# Editing a nanobody against a YokE-like PH domain

The target is a YokE-like PH domain-containing protein from Kurthia.

Target sequence: MNNIKQAVSLLQPHLNSGERIQKSILGMYQQLTAVNSTPKKGILCATNERLCFFSNDMEQPVTSFDYYKLEAVDLTEDQTIILTLTCNGETSIMSFIEEGDAADFNHFVLDRMEIKS

Starting nanobody, numbered sequentially along the chain: QVQLVESGGGSVQPGESLRLSCQASGRISDLLIVAWYRQAPGKQRELVARILAGGGTVYGDSAWGRFTISRDNTRNTVYLQMTSLNVEDTAVYYCNGIDLPLVLAGENANYWGRGTQVTVSS

Here is the predicted structure of the unmutated complex.
């Protein structure tokens, strides 16, 4: 998986009917609450229905985050770009962003969280 | 390696306020997450509040509306401002930190302080 265009093509079969990708970032994903979580390369997408992470390196290639279950999303640009999200009590990060606009993504998701609150 | 030291605990009466401090030996800005947990005698440890490096916060059910977590990078400190304290808030309060460089390296990044006692009694 080398770019967003390729990753979106592979993600399409996993989207619901009428679900559209509105923002995407490509990078390394890891779940911080898991003891043995290995970083996975993939795309984090904001759709009209949810956030989802896709990687073709996983047995379950799509991880979903309902907007109404998001507790926090946060962007750190100090030393390196880290997008952090907390959903349903669990915290995950996207790091080493290779493609996509992390600040725009973060802003979009925050707006969706305010609409749902 | 990171060391976390809590301070500001003590004994207060119901309705009073306290501010807890958590100071890091390294740079607090290297901590992706700083959190306060508490444990009352005979109970499980529970989340009180969490602050992310970019300023996002999450509050546990027992803290919502009464407690505020904040970060001051220039003082290298995370604070927990507690108001409207009641007897159920009596516990040892622990600072917890997640070190970003170690997370990125895939290593154990979790650090805990030794705790500070808060006692609320009439």
């Amino acid at each position: 998986m080398n770019n967003i265009k390729q990753a979106v093509s592979l993600l399409q079969p996993h989207l619901n009917s009428g679900e559209r990708i509105q923002k995407s970032i490509l990078g390394m994903y890891q779940q911080l609450t898991a003891v043995n979580s290995t970083p996975k390369k993939g795309i984090l997408c904001a759709t009209n229905e949810r956030l989802c992470f896709f990687s073709n390196d996983m047995e379950q290639p799509v991880t979903s985050f309902d907007y109404y279950k998001l507790e926090a999303v946060d962007l750190t640009e100090d030393q390196t770009i880290i997008l952090t999200l907390t959903c349903n009590g669990e915290t995950s990060i996207m790091s080493f962003i290779e493609e996509g606009d992390a600040a725009d993504f973060n802003h979009f998701v925050l707006d969706r969280m305010e609409i749902k609150s | 390696q990171v060391q976390l030291v809590e301070s500001g605990g003590g004994s207060v009466q119901p309705g009073e306020s306290l501010r807890l401090s958590c100071q890091a030996s390294g740079r607090i800005s290297d901590l992706l997450i700083v959190a306060w947990y508490r444990q009352a005698p005979g109970k499980q440890r529970e989340l009180v509040a969490r602050i992310l490096a970019g300023g996002g916060t999450v509050y546990g059910d027992s803290a919502w509306g009464r407690f505020t977590i904040s970060r001051d990078n220039t003082r290298n400190t995370v604070y927990l401002q507690m108001t409207s304290l009641n007897v159920e808030d009596t516990a040892v309060y622990y600072c917890n930190g997640i070190d970003l460089p170690l997370v990125l390296a895939g290593e154990n990044a979790n650090y805990w302080g030794r705790g500070t006692q808060v006692t609320v009694s009439s």

All structures and binding effects here are computed rather than measured, and they may be mistaken.

## Step 1: L32Y and L104G

The binder carrying L32Y and L104G is predicted to fall far short of the starting design in binding the target. Binder L32, in CDR1, originally grazes target L32, I82, T84 and I93, while binder L104, in CDR3, rests against target F96. The variant has no reliable pose. Tyrosine may crowd the first patch, and glycine has no side chain to cover F96, but the effects cannot be separated. The starting design remains the current lead.

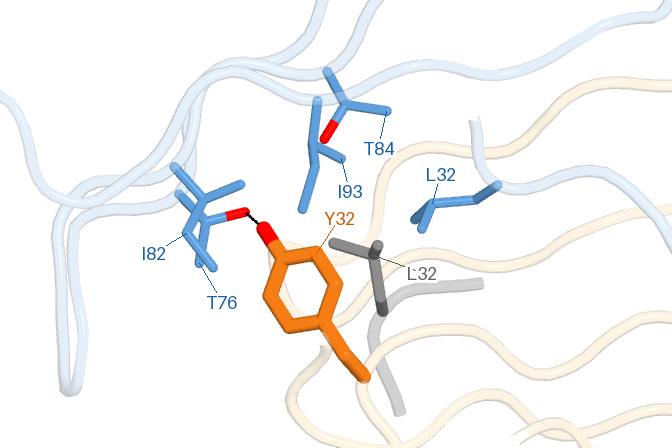
L32Y near target L32, I82, T84 and I93, with the old side chain gray, the new one orange and target residues blue. These views use one predicted model apiece and draw its polar contacts as dashes; some don't hold up in repeat predictions, and the text doesn't count them.

## Step 2: A53Y

The A53Y variant, set against the current lead, is a weaker binder in the prediction. Binder A53, in CDR2, lightly brushes target D74 and T76. With tyrosine there, the complex cannot be placed with confidence, so a large, rigid ring may fit this spot poorly. The edit is dropped.

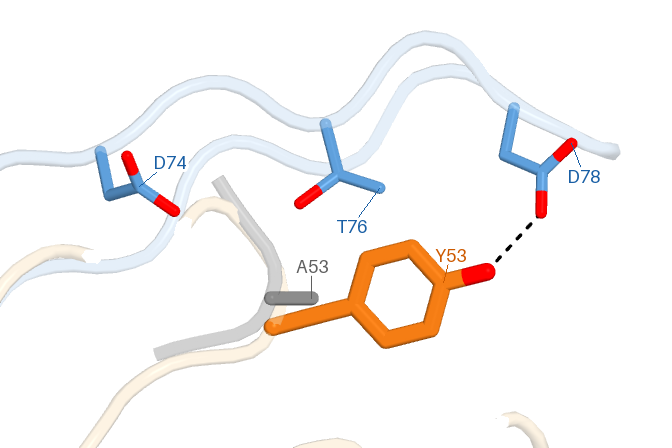
A53Y beside target D74, T76 and D78.

## Step 3: G55I

Predicted binding under G55I is severely impaired. The backbone of binder G55, in CDR2, hydrogen-bonds to D74 on a target strand, and no dependable pose remains after the edit. Isoleucine is bulky and branches close to the backbone, which probably keeps the loop from approaching the strand. Glycine stays.

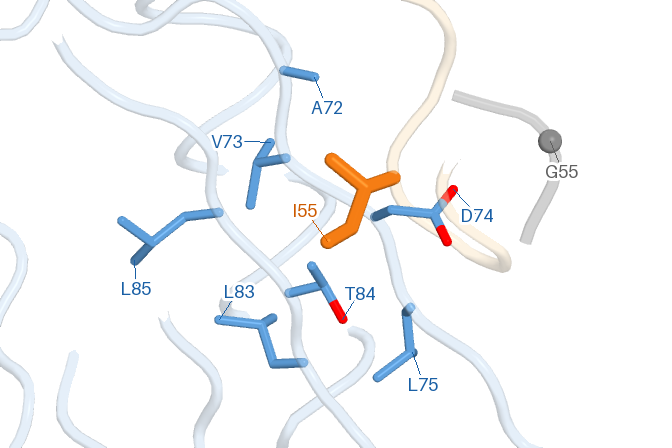
G55I laid onto the earlier design's pose, near target V73, D74, L75 and T84.

## Step 4: L32D and E107G

The computed verdict on L32D with E107G is greatly reduced binding. Binder L32 skims the mostly nonpolar patch around target I82 and I93, whereas binder E107, in CDR3, has no lasting target contact. The variant's placement is uncertain. Burying a carboxylate against that patch would be costly, though a more flexible CDR3 could also contribute. Neither edit is kept.

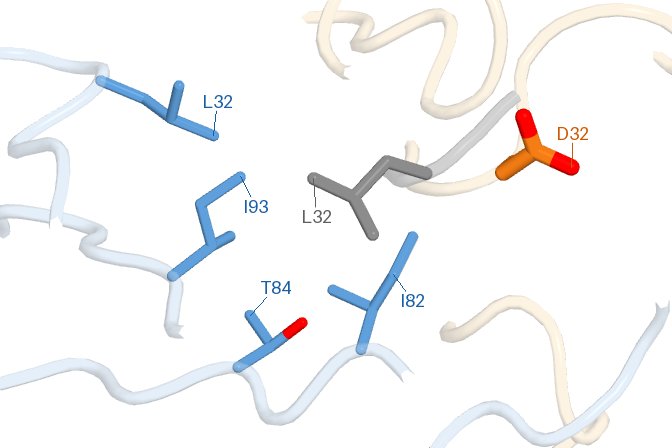
L32D facing target L32, I82, T84 and I93.

## Step 5: I33V and G54N

With I33V and G54N, the binder is predicted to underperform the current lead. Binder I33, in CDR1, leans on target T91, and the backbone of binder G54, in CDR2, bonds to target D74. No trustworthy pose emerges for the variant. Valine may shorten the reach to T91, or asparagine may disturb the glycine-rich turn. Both edits are set aside.

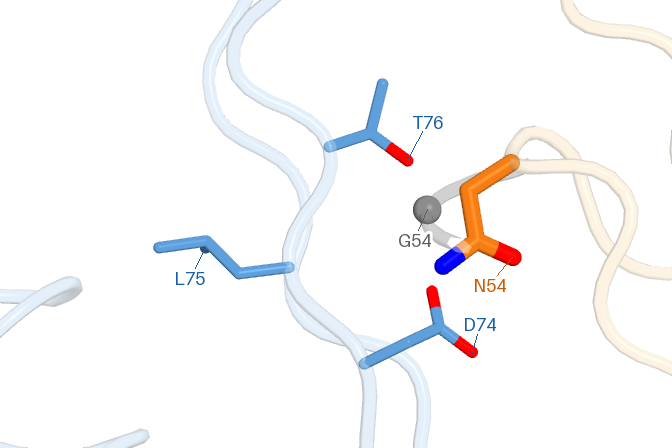
G54N next to target D74, L75 and T76.

## Step 6: G56P

Set against the current lead, the G56P variant is modelled as a much weaker binder. Binder G56 is another CDR2 residue whose backbone bonds to target D74, and the variant finds no clear binding position. Proline lacks an amide hydrogen and restricts the backbone, either of which could undo this pairing. The edit is discarded.

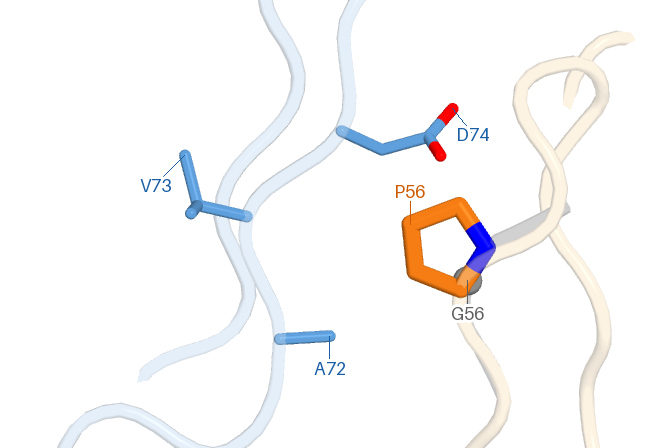
G56P laid onto the earlier design's pose, beside target A72, V73 and D74.

## Step 7: A53L and G56S

Under A53L and G56S, predicted binding is improved. Where binder A53 only brushes the strand, L53 settles against target T76. Binder S56 keeps the backbone bond to target D74 and adds a side-chain hydrogen bond to it, a natural pairing of hydroxyl and carboxylate. Elsewhere, binder I98 comes to rest on target L32. Either edit could account for the gain, and both are carried forward in the current lead.

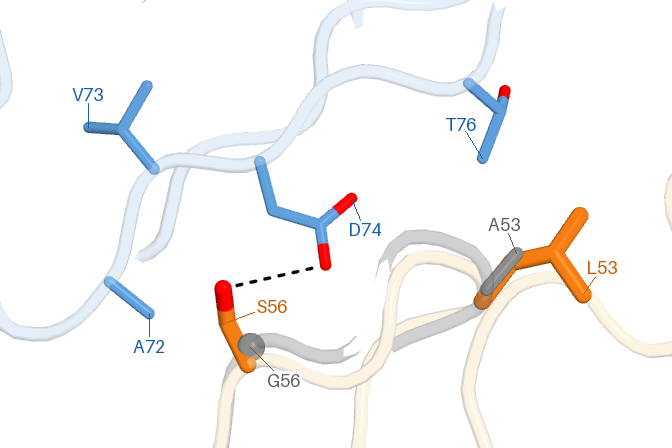
G56S and A53L along target A72, V73, D74 and T76.

## Step 8: I33P and V103P

The verdict on I33P with V103P is a large drop in predicted binding. In the current lead, binder I33 contacts target T91, and binder V103, in CDR3, lies against target L32. The variant cannot be positioned reliably. Proline could distort either loop, and the paired change does not show which matters more. Neither edit is retained.

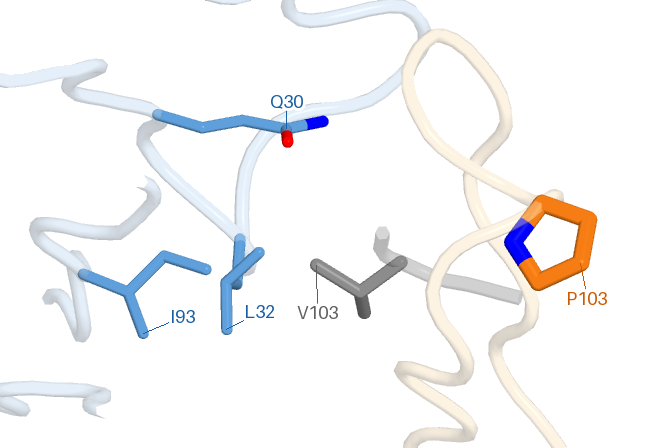
V103P laid onto the earlier design's pose, near target Q30, L32 and I93.

## Step 9: D30S

The binder carrying D30S is predicted to outperform the current lead. Neither aspartate nor serine at this CDR1 position touches the target consistently, so local contacts do not explain the gain. Elsewhere, binder V103 recovers a backbone hydrogen bond to target Q30 that the starting design also has, and binder I98 loses its contact with target L32. An indirect effect on loop shape or charge is possible. D30S joins the current lead.

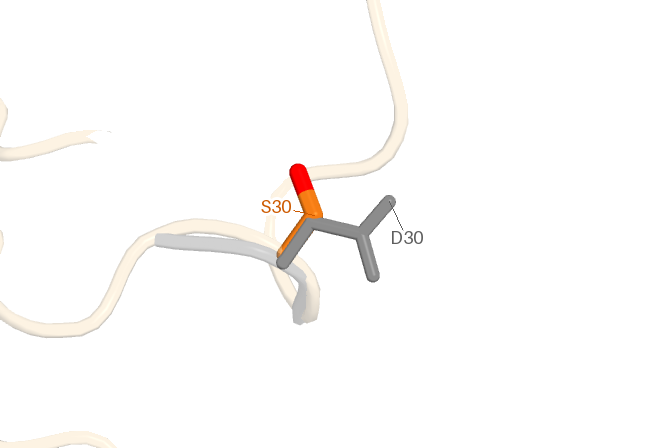
D30S, with no target residue close enough to be drawn.

## Step 10: G54P

Compared with the current lead, the G54P variant is expected to be a far weaker binder. Binder G54 bonds to target D74 through its backbone, and the proline variant has no convincing pose. As at position 56, the ring probably denies CDR2 the backbone geometry needed to meet the strand. G54 is kept.

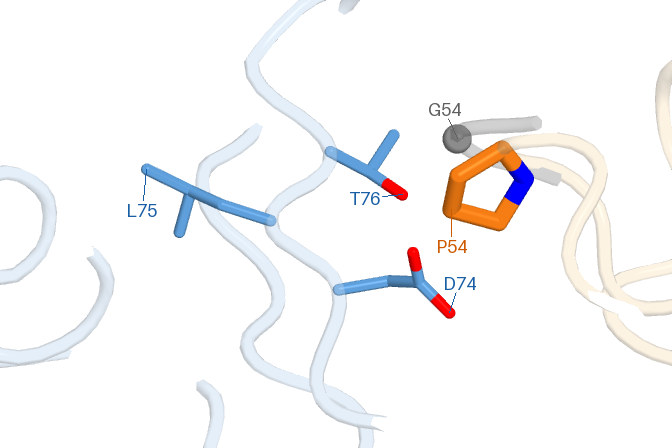
G54P beside target D74, L75 and T76.

## Step 11: S56L

Modelled binding under S56L is sharply impaired. Binder S56 nestles against target D74 and bonds to it through both backbone and hydroxyl. With leucine, the complex is unresolved. The likely cost is replacing a hydrogen-bonding partner with a purely nonpolar side chain next to a negative charge. Serine stays.

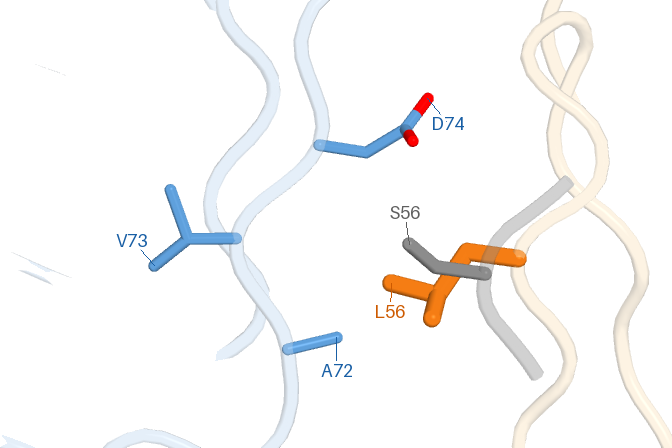
S56L near target A72, V73 and D74.

## Step 12: L52Y

The computed verdict on L52Y is greatly improved binding. Binder L52, in CDR2, sits on target D74 and T84. Tyrosine keeps those contacts, extends over target A72 and hydrogen-bonds to target T86. Its flat ring seems well suited to covering short side chains on neighbouring strands while its hydroxyl reaches a polar partner.

Binder S56 also gains a hydrogen bond to the backbone of target V73. Binder I33 and V58 lose their packing against target T91 and E71, respectively, which suggests that those contacts are dispensable. L52Y enters the current lead.

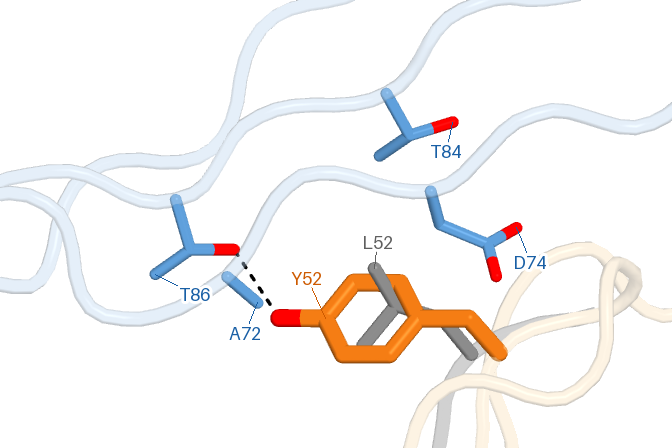
L52Y among target A72, D74, T84 and T86.

## Step 13: L53D

Carrying L53D, the binder is predicted to underperform the current lead by a wide margin. The packing of binder L53 on target T76 is lost, and the nanobody adopts a different pose. There, D53 hydrogen-bonds to the side chain and backbone of target T80 but lies close to the like charge of target D78. The new bonds apparently cannot offset repulsion and the loss of the earlier fit. The edit is dropped.

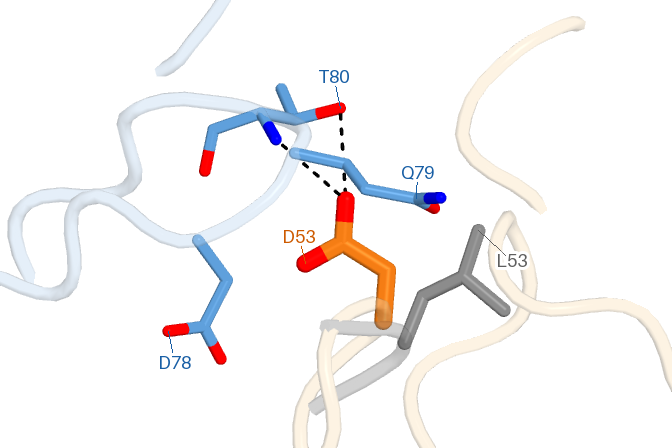
L53D with the old binder laid onto the new pose, near target D78, Q79 and T80.

## Step 14: L100Y and G106K

The variant with L100Y and G106K, set against the current lead, is a much weaker binder in the prediction. Both edits lie in CDR3. Binder Y100 rests on target I82 as leucine does, and K106 only skims target Q30 and N36, where glycine has no stable contact.

Binder R50 gains a salt bridge to target E71, but binder V103 loses both its bond to target Q30 and its packing on target L32. Disturbance of CDR3 may therefore be the cost, though neither edit can be singled out. Both are discarded.

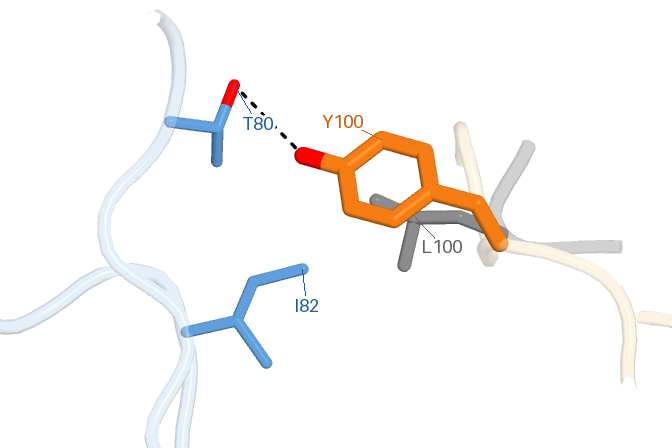
L100Y beside target T80 and I82.

## Step 15: Y52H

Predicted binding under Y52H is strongly impaired. Binder H52 still lies on target D74 and T84 and still hydrogen-bonds to target T86, but it no longer covers target A72. A ring and a hydrogen bond thus seem insufficient, and tyrosine's larger, less polar surface probably supplies much of its advantage. Y52 stays.

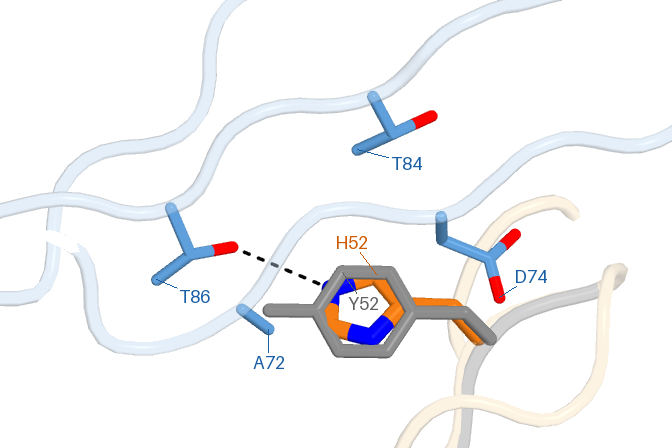
Y52H among target A72, D74, T84 and T86.

## Step 16: L53K and S56R

The modelled verdict on L53K with S56R is reduced binding. Binder K53 maintains contact with target T76 and adds a salt bridge to target D78. Binder R56 retains the bond to the backbone of target V73, along with packing and backbone bonding to target D74, but lacks serine's side-chain bond to D74. That loss, or the cost of ordering long, flexible side chains, may outweigh the salt bridge. Neither edit is kept.

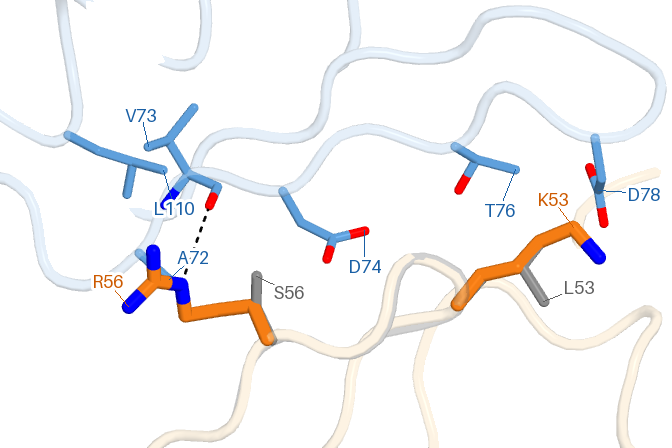
S56R and L53K near target V73, D74, T76 and D78.

## Step 17: I33R and G54F

The binder with I33R and G54F is expected to bind far less well than the current lead. Binder I33 now only grazes target T84 and T91, while the G54 backbone still bonds to target D74. The variant yields no credible pose. A bulky ring disrupting the turn would fit the other results at position 54, but arginine may contribute too. Both edits are dropped.

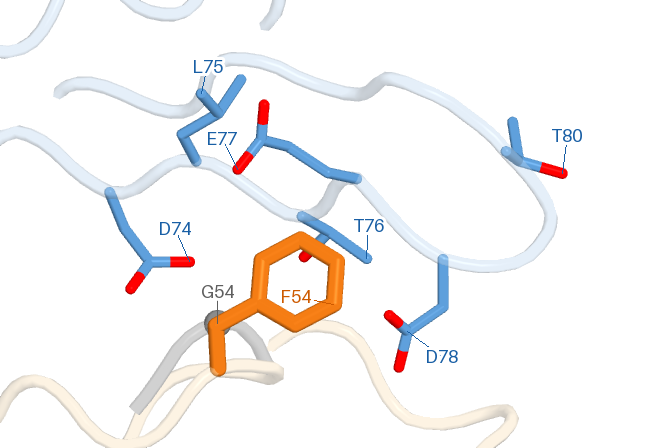
G54F laid onto the earlier design's pose, near target D74, L75, T76 and D78.

## Step 18: L32N

Against the current lead, the L32N variant is computed to be a far weaker binder. Binder L32 makes only glancing contact with target L32, I82, T84 and I93, yet changing it alone leaves the pose undetermined. Such light contacts hardly explain so large an effect. Leucine may shield the nonpolar patch or support the shape of CDR1, which would also fit the tyrosine and aspartate variants. Leucine is retained.

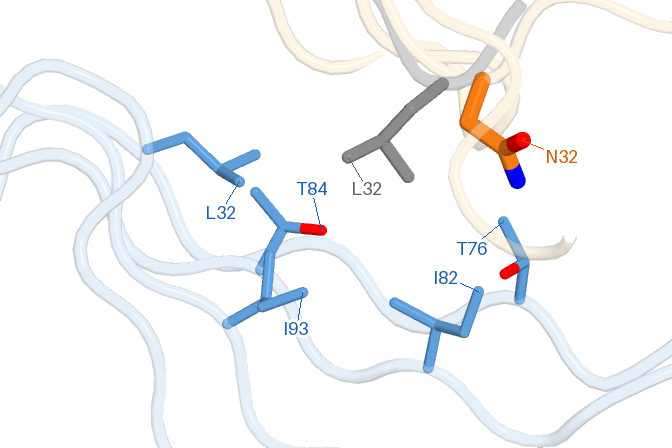
L32N facing target L32, I82, T84 and I93.

## Step 19: L53P

Under L53P, predicted binding is impaired. Binder L53 fits against target T76, whereas proline merely brushes target D74 and T76. Binder L31, V58 and L104 pick up contacts with target T76, E71 and S95, respectively, but binder V103 loses its bond to target Q30. These scattered gains apparently do not make up for the losses, and the edit is not kept.

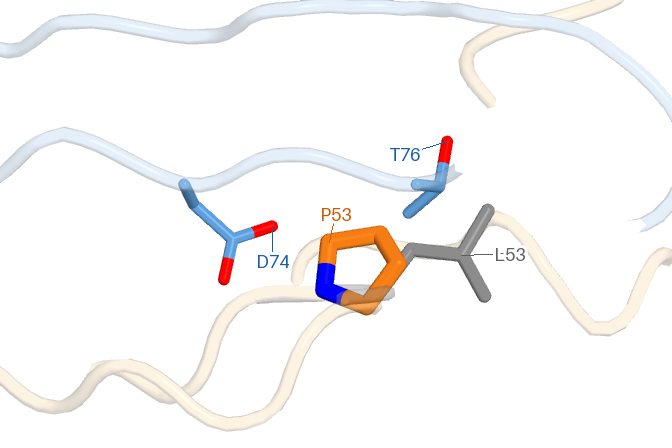
L53P beside target D74 and T76.

## The final design

The best design is the lead from step 12, carrying D30S, L52Y, A53L and G56S. It is predicted to bind far better than the starting nanobody, and its interface is modelled with confidence.

Final sequence: QVQLVESGGGSVQPGESLRLSCQASGRISSLLIVAWYRQAPGKQRELVARIYLGGSTVYGDSAWGRFTISRDNTRNTVYLQMTSLNVEDTAVYYCNGIDLPLVLAGENANYWGRGTQVTVSS

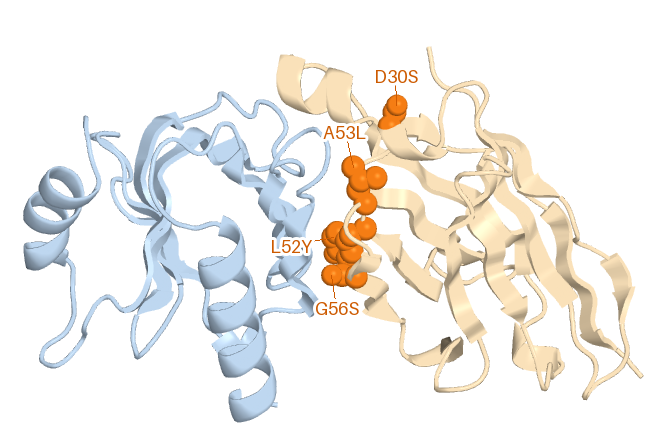
The whole final complex, with the target pale blue, the binder pale orange and side chains that differ from the start as orange spheres.

## What this target wants from a binder

The predictions favor a CDR2 that lies close along the target strand around D74, bonding to that residue through the backbones of binder positions 54 to 56. Glycine is preferred at 54 and 55. At 56, the favored residue is a small, polar serine that bonds to target D74 and the backbone of V73. Position 52 does best with tyrosine, which covers target A72, D74 and T84 and bonds to T86. Position 53 suits a medium-sized aliphatic side chain, leucine, against target T76.

CDR3 supplies nonpolar support, with binder L100 on target I82 and binder V103 on target L32 and I93, while the V103 backbone bonds to target Q30. In CDR1, the predictions favor leucine at 32 and serine over aspartate at 30, despite little or no direct contact.

They disfavor proline at binder positions 53, 54 and 56, bulky nonpolar residues from 54 to 56, a polar replacement at 32, histidine at 52, and tyrosine or a negative charge at 53. In these models, an added salt bridge or hydrogen bond does not rescue a variant that gives up the close fit of CDR2 or the contacts of binder V103.